Researcher: The chemical problem here is a mixed surface. The target, an AhpC/TSA family protein from Cytophagales, offers a tryptophan beside a cysteine-glycine-proline loop, greasy patches around it, and lysines and acidic residues at the edges. A binder has to cover the greasy parts and still satisfy the charges and the exposed backbone. The two sequences are these.

Target: MKAFFIAIILCIGLSSQAAAQDVKAIKLPELDKLISESSDELRIINFWASWCGPCIKEMPHFDKLHTENKAEVYFISLDFPRQLEKVAKLVAKKEIKAPTYLLDEKDADQYIQKIDNNWSGAIPATLFITPSGKRYFYESAFTEEELNATIEKLSTK

Starting binder, a 79-residue minibinder: GYPYYYDFFDDEEDYIDYQFEMIFEMAEELNEEELEEVRRIIDEIIRASRDNPAEVIKYLNKALTYVYILLRRRRRGGR

This is the structural model for those sequences.
């Protein structure tokens, strides 16, 4: 009798955890495509790294928008390519559902200035793109409350 | 606020160890002068944090960002 309940719980748990996200490296043209394609939804490009504590702390707030279908969220890791496996393990452990990529670009000035002319390159940093194509860039960490307020503000743009 | 170690690591000290591992890995590409400057920055930040793990993590993030940008801009020679 007790073995039957254990087997049921085990089977349910295993089947719900089958999908782990593969994190792959992308180049700047692939990132440009994510930014430039039109969408009927708010798009959020969040720049992070595994060593960035404030980045890690805010990621669940952004991922919740993805899982609730409130925005198209993309996490772009700035870790070095040799850390791709570690990035993938962290994403899996955090159970991040939003698409996650590692940006494999050797020249930071190429993507920093392309994303925002005033970006220092510091992270966390977030690019918001409205359905109308307007861009709003934040070089700061977000609490859940701050992120929700920002989303509401941008919905009127 | 929110317990940091609940996100990716078992506790704050474990994450601090990871941040140090990362800066040591990046340091392999630094010259002697750059290494000395990074060491001074880390020592100063840790002393100022006075064993507050959350503050140590915040300041190590700043140091790591500095080294990361330094290394990324140094590789511009391929332009």
């Amino acid at each position: 009798m007790k073995a039957f309940f254990i087997a049921i719980i085990l089977c349910i748990g295993l089947s719900s955890q089958a999908a782990a996200q593969d994190v792959k490296a992308i180049k700047l043209p692939e990132l440009d495509k994510l930014i430039s394609e039109s969408s009927d939804e708010l798009r959020i490009i969040n720049f992070w790294a595994s060593w960035c504590g404030p980045c890690i702390k805010e990621m669940p707030h952004f991922d919740k928008l993805h899982t609730e279908n409130k925005a198209e969220v993309y996490f772009i890791s700035l870790d070095f390519p040799r850390q791709l496996e570690k990035v993938a393990k962290l994403v899996a452990k955090k159970e991040i559902k939003a698409p996650t990529y590692l940006l494999d670009e050797k020249d930071a000035d190429q993507y920093i200035q392309k994303i925002d002319n005033n970006w220092s390159g510091a992270i966390p940093a977030t690019l918001f793109i409205t359905p109308s194509g307007k861009r709003y860039f934040y070089e700061s960490a977000f609490t859940e409350e701050e992120l929700n307020a920002t989303i509401e503000k941008l919905s009127t743009k | 606020g929110y317990p940091y170690y609940y996100d990716f690591f078992d506790d704050e000290e474990d994450y601090i160890d990871y941040q140090f591992e990362m800066i040591f890995e990046m340091a392999e590409e630094l010259n002697e002068e750059e290494l000395e400057e990074v060491r001074r920055i880390i020592d100063e930040i840790i002393r100022a944090s006075r064993d507050n793990p959350a503050e140590v993590i915040k300041y190590l993030n700043k140091a790591l960002t500095y080294v990361y940008i330094l290394l990324r801009r140094r590789r511009r020679g391929g332009r």

Modeller: Every structure and every verdict on binding discussed here is computed; none has been measured. Each step is compared with the template, the best design so far, and an edit is carried forward only when it is predicted to bind better.

Researcher: Start with Tyr4His, in the binder's first helix. Does it make the binder bind better?

Modeller: No, predicted binding stays about the same, so the template stands. Tyr4 only grazes the target's Ile56. His4 instead forms a hydrogen bond from its own backbone to Lys94, and the binder's Tyr5 now rests on Gly53. Probably little is lost because Tyr4 contributes little here.

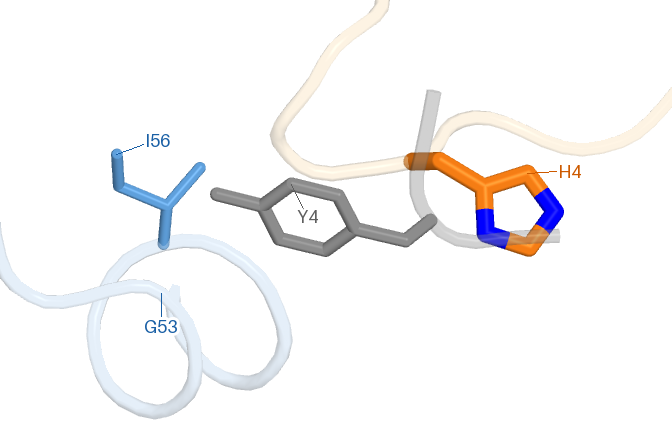
Close-up of Tyr4His near target residues Gly53 and Ile56, with the old side chain gray, the new one orange and the target blue. Each close-up shows one of several predicted models, with close polar atoms joined by dashes; the text goes by what most predictions agree on, which may be fewer bonds.

Researcher: Next, Asp7Asn/Met26Gln, in helices 1 and 2. Improvement or regression over the template?

Modeller: A large regression, by prediction. In the template, Met26 lies against the target's Trp51 and Phe80, while Asp7 sits loosely by Lys94. The variant yields no reliable pose, so its new contacts can't be read. A polar amide is probably a poor match for that greasy pair, but the step can't separate the two edits.

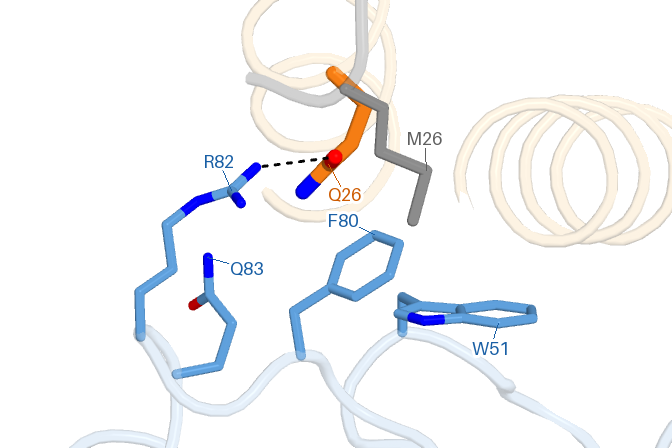
Close-up of Met26Gln with target residues Trp51, Phe80, Arg82 and Gln83.

Researcher: Would swapping the template for Tyr4Phe/Met26Pro improve the hit?

Modeller: No, it's a predicted setback. Tyr4 has only its light touch on Ile56 to lose, whereas Met26 covers Trp51 and Phe80. Again the model offers no trustworthy pose. Proline tends to disrupt a helix, which may be the trouble at 26, though Tyr4Phe can't be excluded.

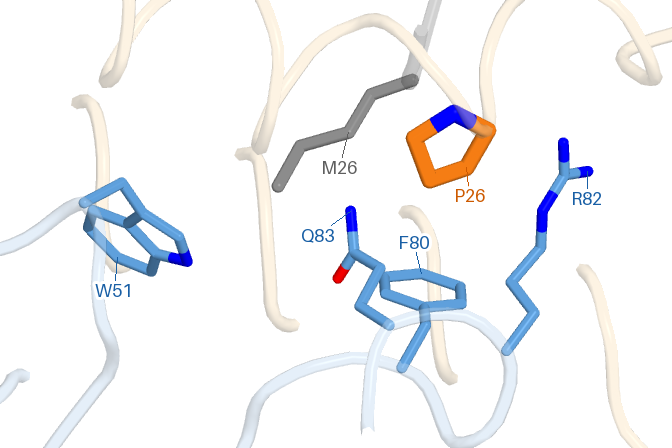
Close-up of Met26Pro with target residues Trp51, Phe80, Arg82 and Gln83.

Researcher: Tyr15His/Tyr68Phe touches helices 2 and 4. Does it make the association less stable?

Modeller: Yes, the complex is predicted to be less stable. Tyr15 hydrogen-bonds to the target's backbone from Ser50 to Gly53 and rests on Trp51 and Gly53. Tyr68 lies on Trp51, Leu78 and Phe80, with hydrogen bonds to Leu78's backbone and to Tyr111. The variant's pose is too uncertain to interpret. Phe68 has no hydroxyl to make those bonds, a likely cost, but His15 may share the blame.

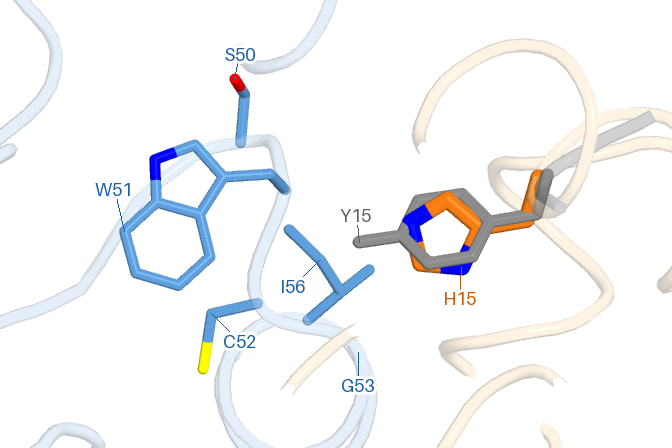
Close-up of Tyr15His, laid onto the earlier design's pose, with target residues Ser50, Trp51, Cys52, Gly53 and Ile56.

Researcher: Does Phe8Asp/Asn61Ile, in helices 1 and 4, gain or lose affinity?

Modeller: It loses affinity, and the predicted drop is large. Phe8 covers Ile56, Leu90 and Lys94 on the target; Asn61 sits against Cys52 and Pro54. No dependable pose emerges for the variant. Putting a charged Asp against Ile56 and Leu90 is probably unfavorable even with a lysine nearby, but Asn61Ile came along too.

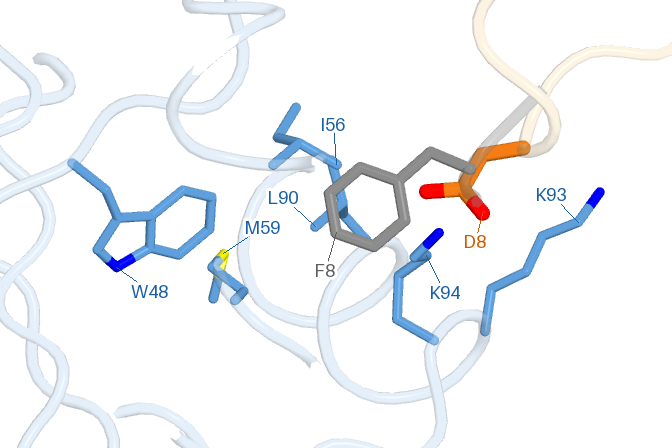
Close-up of Phe8Asp with target residues Trp48, Ile56, Met59, Leu90, Lys93 and Lys94.

Researcher: Met22Val/Tyr68Trp, again in helices 2 and 4: does it bind better?

Modeller: Yes, predicted binding goes up, and this pair becomes the template. Val22 keeps Met22's contact with Trp51 but drops Gln83. Trp68 keeps Trp51, Leu78 and the hydrogen bond to Leu78's backbone. It gives up Phe80 and the bond to Tyr111, and reaches Ile112 and Gly121. Tyr5 also settles on Gly53. Trp68's broader aromatic surface may help, though the pair isn't separated.

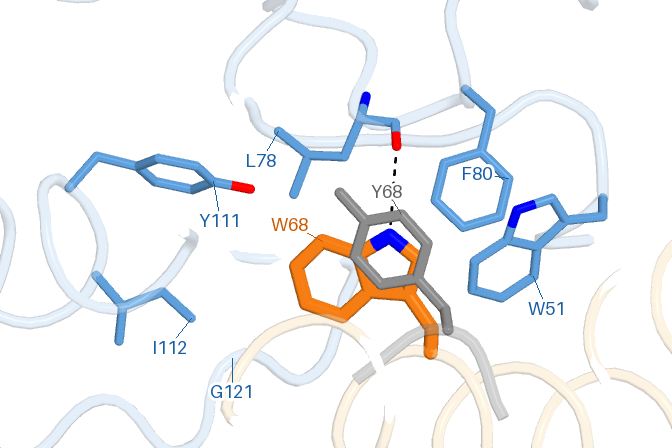
Close-up of Tyr68Trp with target residues Trp51, Leu78, Phe80, Tyr111, Ile112 and Gly121.

Researcher: On that template, is Tyr18Met/Glu25Ser, both in helix 2, an improvement or a regression?

Modeller: A regression, and a big one in the predictions. Tyr18 hydrogen-bonds to the target's Ser50 and lies along Ser50, Trp51 and Lys86. Glu25 forms a salt bridge with Arg82. The variant has no pose worth reading. Ser25 carries no charge to pair with Arg82, and Met18 lacks the hydroxyl; either loss could matter.

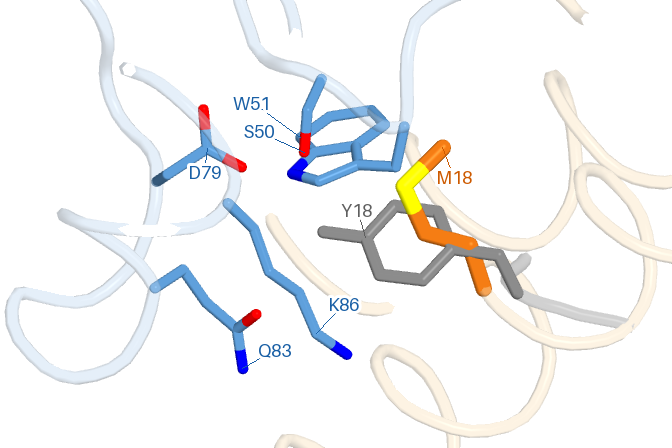
Close-up of Tyr18Met with target residues Ser50, Trp51, Asp79, Gln83 and Lys86.

Researcher: Would Phe8Trp, alone in helix 1, improve the hit?

Modeller: Yes, a large predicted improvement, and it joins the template. Phe8 touches Ile56, Leu90, Lys93 and Lys94. Trp8 keeps all but Lys93, adds Met59 and Ile96, and hydrogen-bonds to Ile56's backbone. The pose shifts as well: Asp7 now meets Lys94, Asp10 forms a salt bridge with Lys93, and Trp68 bonds to Gly121's backbone. Tyr5 and Tyr15 lose some contacts. A larger aromatic that can also hydrogen-bond seems to suit this patch.

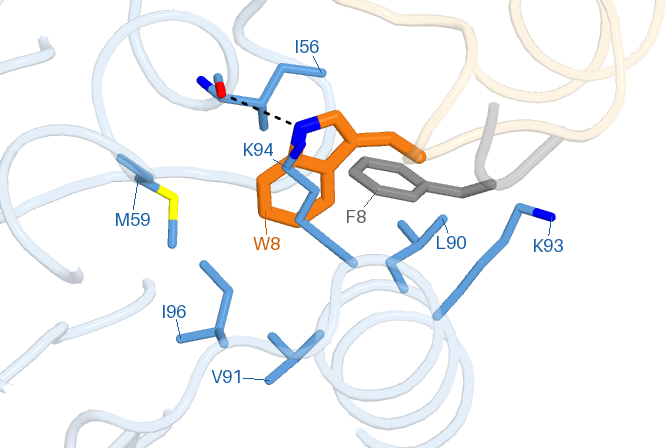
Close-up of Phe8Trp with target residues Ile56, Met59, Leu90, Val91, Lys93, Lys94 and Ile96.

Researcher: Asp10Gly removes a side chain from the loop after helix 1. Is the association less stable?

Modeller: Yes, it is predicted to be less stable. Asp10's salt bridge with the target's Lys93 disappears, leaving Gly10 with only a faint contact there. Trp8 picks up Trp48, apparently without making up the difference. With a single edit, the lost charge pair is the likeliest reason.

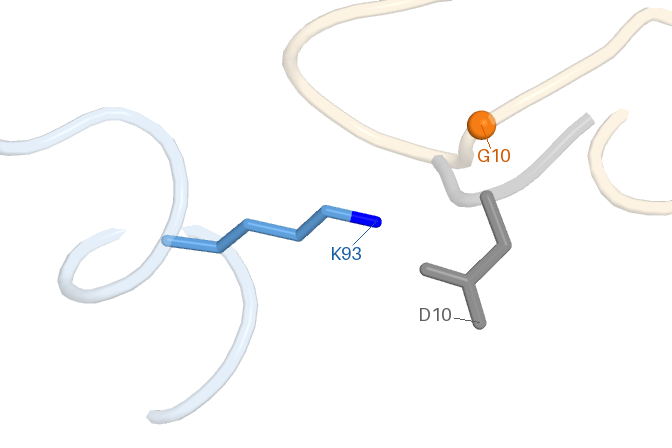
Close-up of Asp10Gly with target residue Lys93.

Researcher: And Ile69Tyr, in helix 4: affinity gained or lost?

Modeller: Neither; predicted affinity is conserved, and the template is unchanged. Ile69 rests on the target's Ala122, while Tyr69 finds no lasting contact. Asn61's hydrogen bond to Gly53's backbone and Arg72's contact with Ile112 vanish too. Those losses would suggest a worse result, so the contacts don't explain the tie.

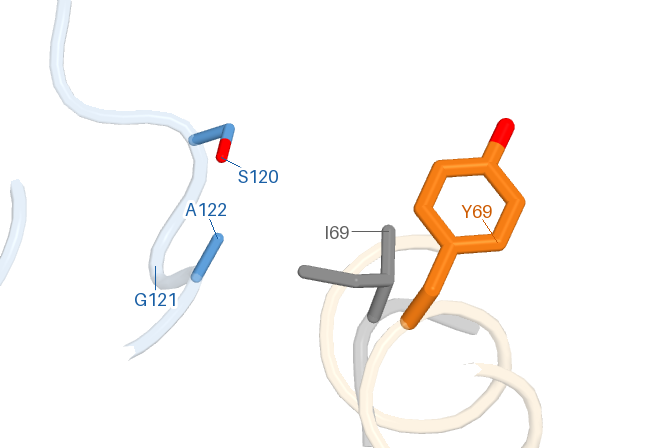
Close-up of Ile69Tyr with target residues Ser120, Gly121 and Ala122.

Researcher: Does Asp14Pro/Arg76Met, in helices 2 and 4, bind better?

Modeller: No, it is predicted to bind much worse. Asp14 merely brushes Lys86, and Pro14 meets nothing. Arg76 has no steady partner, and Met76 just reaches Lys106. Tyr15, Gln19 and Asn61 gain contacts with the Ser50 to Gly53 stretch, but Trp8 loses its hydrogen bond to Ile56 and its contact with Ile96, and Tyr4 leaves Ile56. The edited positions' own contacts are too slight to explain so large a fall; a proline straining helix 2 is one possibility.

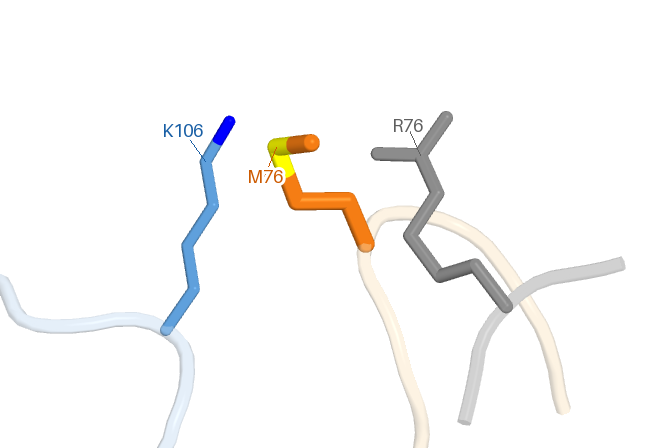
Close-up of Arg76Met, with the old binder laid onto the new pose, beside target residue Lys106.

Researcher: Asp7Glu/Phe9Tyr keeps the charge at 7 and the ring at 9. Improvement or regression?

Modeller: A regression, predicted to be large. Asp7 holds a salt bridge with the target's Lys94; Glu7 only skims Lys93. Tyr9 stays on Leu90 as Phe9 does. Tyr4 comes away from Gly53, Ile56 and Lys57, while Asn61 gains Pro54. Glu's extra length may misplace the charge, although Phe9Tyr isn't cleared.

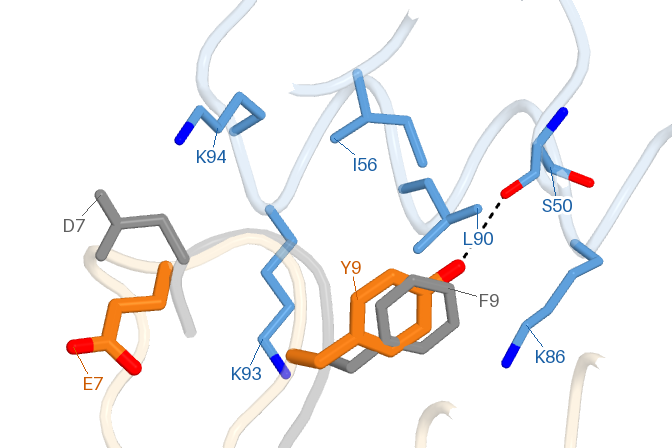
Close-up of Phe9Tyr and Asp7Glu with target residues Ser50, Ile56, Lys86, Leu90, Lys93 and Lys94.

Researcher: Would Asp7Lys/Leu64Asn be a better hit than the template?

Modeller: No, a setback in the predictions. Lys7 loses the salt bridge to Lys94 and sits only loosely near Lys93 and Lys94. Asn64 still touches Trp51, as Leu64 does. Tyr6's backbone bonds to Lys94 and Trp8 gains Trp48 and Val91, but Glu25, Met26 and Arg72 each lose a contact. Like charges facing each other at 7 are a plausible cause, with Leu64Asn a possible contributor.

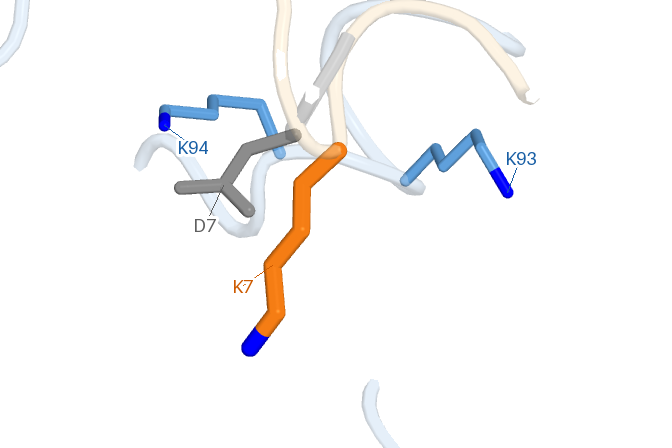
Close-up of Asp7Lys with target residues Lys93 and Lys94.

Researcher: Asn61Ala is a lone edit in helix 4. Does it make the association less stable?

Modeller: Yes, much less stable, by prediction. Asn61 hydrogen-bonds to the backbone of the target's Gly53. Ala61 can't, and keeps only weak contact with Trp51, Gly53 and Pro54. Trp8's bond to Ile56 goes as well, while Tyr15 gains Ile56 and Gln19 bonds to Trp51's backbone. The missing polar group at 61 is the likely reason.

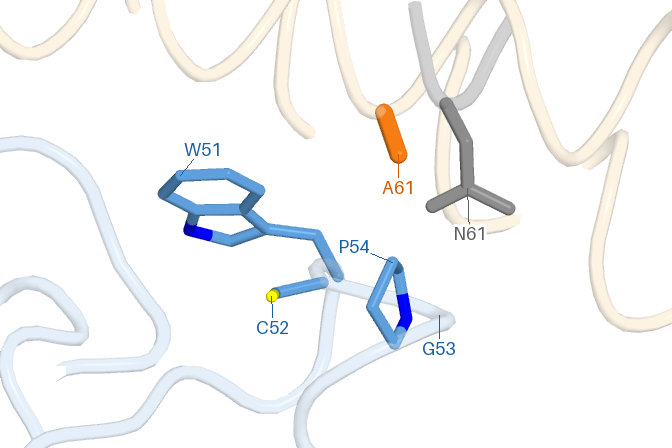
Close-up of Asn61Ala with target residues Trp51, Cys52, Gly53 and Pro54.

Researcher: Leu64Asp/Ile69Glu puts two acids on helix 4. Is affinity gained or lost?

Modeller: Lost, and heavily, according to the model. Leu64 lies on the target's Trp51 and Ile69 on Ala122. The variant gives no pose to rely on. Negative charges are probably costly against such apolar neighbors, but the step doesn't say which acid hurts more.

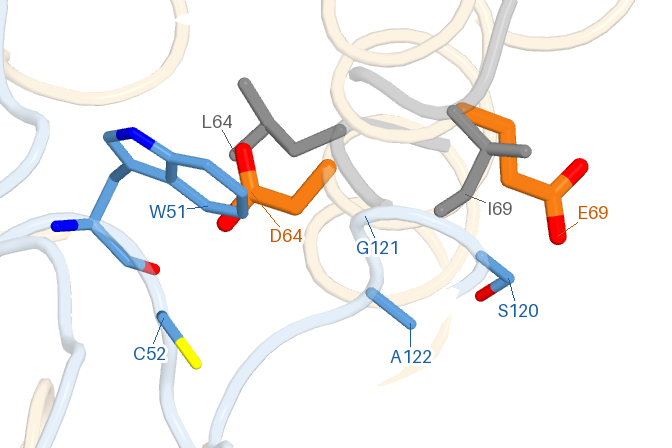
Close-up of Leu64Asp and Ile69Glu, laid onto the earlier design's pose, with target residues Trp51, Cys52, Ser120, Gly121 and Ala122.

Researcher: Tyr15Phe/Glu28Lys is in helix 2. Does it bind better?

Modeller: No, binding is predicted to stay about the same, so nothing is carried forward. Tyr15's hydrogen bond to Trp51's backbone is lost, but Phe15 rests on Trp51, Gly53 and Ile56. Glu28 hardly meets Arg82, and Lys28 meets nothing. Elsewhere, contacts shift both ways. Phe15's apolar contact may offset the missing hydroxyl.

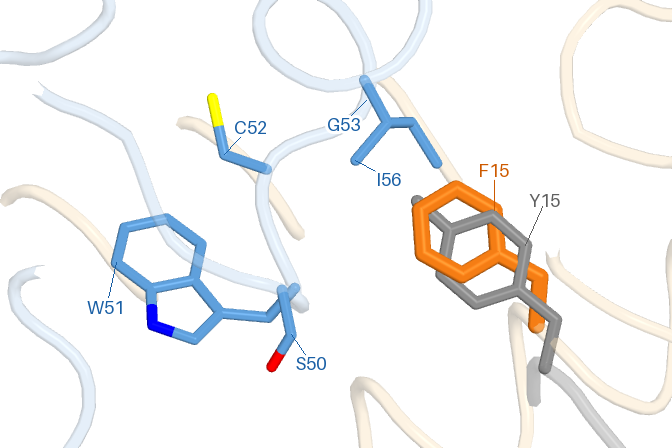
Close-up of Tyr15Phe with target residues Ser50, Trp51, Cys52, Gly53 and Ile56.

Researcher: Met26Val/Trp68Phe trims both side chains. Improvement or regression?

Modeller: A predicted regression. Met26 spans Trp51 and Phe80; Val26 keeps only Phe80. Trp68 touches Trp51 and Leu78 and hydrogen-bonds to Gly121's backbone; Phe68 touches Trp51 and Phe80 but can't make that bond. Tyr15 gains Trp51. Smaller, less capable side chains probably explain the drop, in shares unknown.

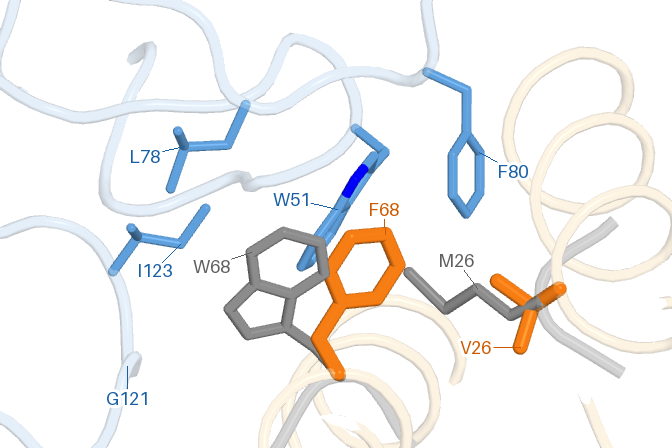
Close-up of Trp68Phe and Met26Val with target residues Trp51, Leu78, Phe80, Gly121 and Ile123.

Researcher: Would Tyr4Ile/Trp68Tyr improve the hit?

Modeller: No, it's a large predicted setback. Tyr4 by now rests on Gly53, Ile56 and Lys57, and Ile4 keeps only Lys57. Tyr68 retains Trp51 and Leu78 but exchanges the bond to Gly121's backbone for one to Tyr111. Tyr5 and Tyr15 gain contacts, while Glu25 and Met26 leave Phe80 and Arg72 leaves Ile112. Losing aromatic surface at both positions may be the cause.

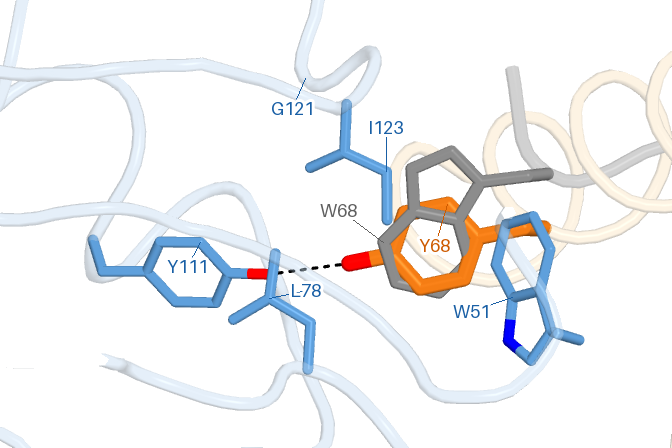
Close-up of Trp68Tyr with target residues Trp51, Leu78, Tyr111, Gly121 and Ile123.

Researcher: Asn61Ser/Arg79Gln pairs helix 4 with the tail loop. Is the association less stable?

Modeller: No, it is predicted to be more stable, and the pair enters the template. Ser61 hydrogen-bonds to the backbone of both Trp51 and Gly53 and touches Cys52. Residue 79 has no steady contact before or after. Tyr15 regains Ser50's backbone, Trp51 and Gly53, while Trp8 and Trp68 each lose a backbone hydrogen bond. A small hydroxyl side chain seems to suit this spot, though Arg79Gln isn't tested apart.

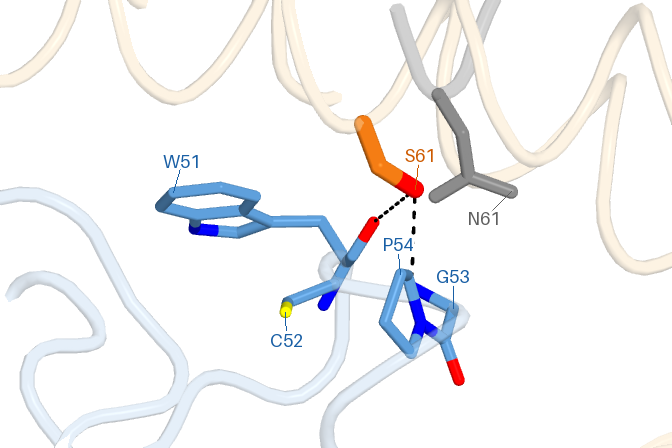
Close-up of Asn61Ser with target residues Trp51, Cys52, Gly53 and Pro54.

Researcher: So which design stands at the end?

Modeller: The one carrying Phe8Trp, Met22Val, Asn61Ser, Tyr68Trp and Arg79Gln, predicted to bind far better than the start.

Final binder: GYPYYYDWFDDEEDYIDYQFEVIFEMAEELNEEELEEVRRIIDEIIRASRDNPAEVIKYLSKALTYVWILLRRRRRGGQ

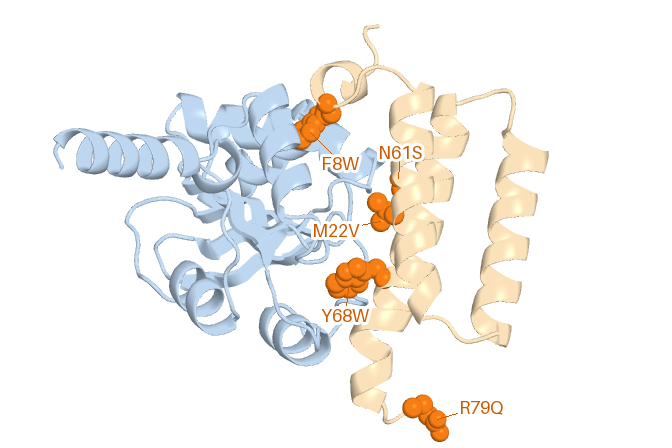
The whole final complex, target pale blue and binder pale orange, with the side chains that differ from the start as orange spheres.

Researcher: What does this target want from a binder?

Modeller: The predictions favor a large aromatic at 8, over Ile56, Met59 and Leu90; Trp there has the clearest support. They also favor Trp at 68, near Trp51 and Leu78, although every edit there came with a partner. Position 61 wants a small side chain that can hydrogen-bond to the loop's backbone: Ala alone costs a lot, and Ser arrives in a winning pair.

Around the lysines, keep Asp10, which pairs with Lys93. Asp7 looks right for Lys94, since Asn, Glu and Lys all appear in losing pairs. Keep Met26 on Trp51 and Phe80, Tyr18 by Ser50 and Glu25 by Arg82, with the same caution about pairs. Position 15 seems to need an aromatic ring more than its hydroxyl, and position 69 tolerates Tyr.

Avoid acids at 64 and 69 facing Trp51 and Ala122, a positive charge facing Lys93 and Lys94, and, more tentatively, proline within helix 2.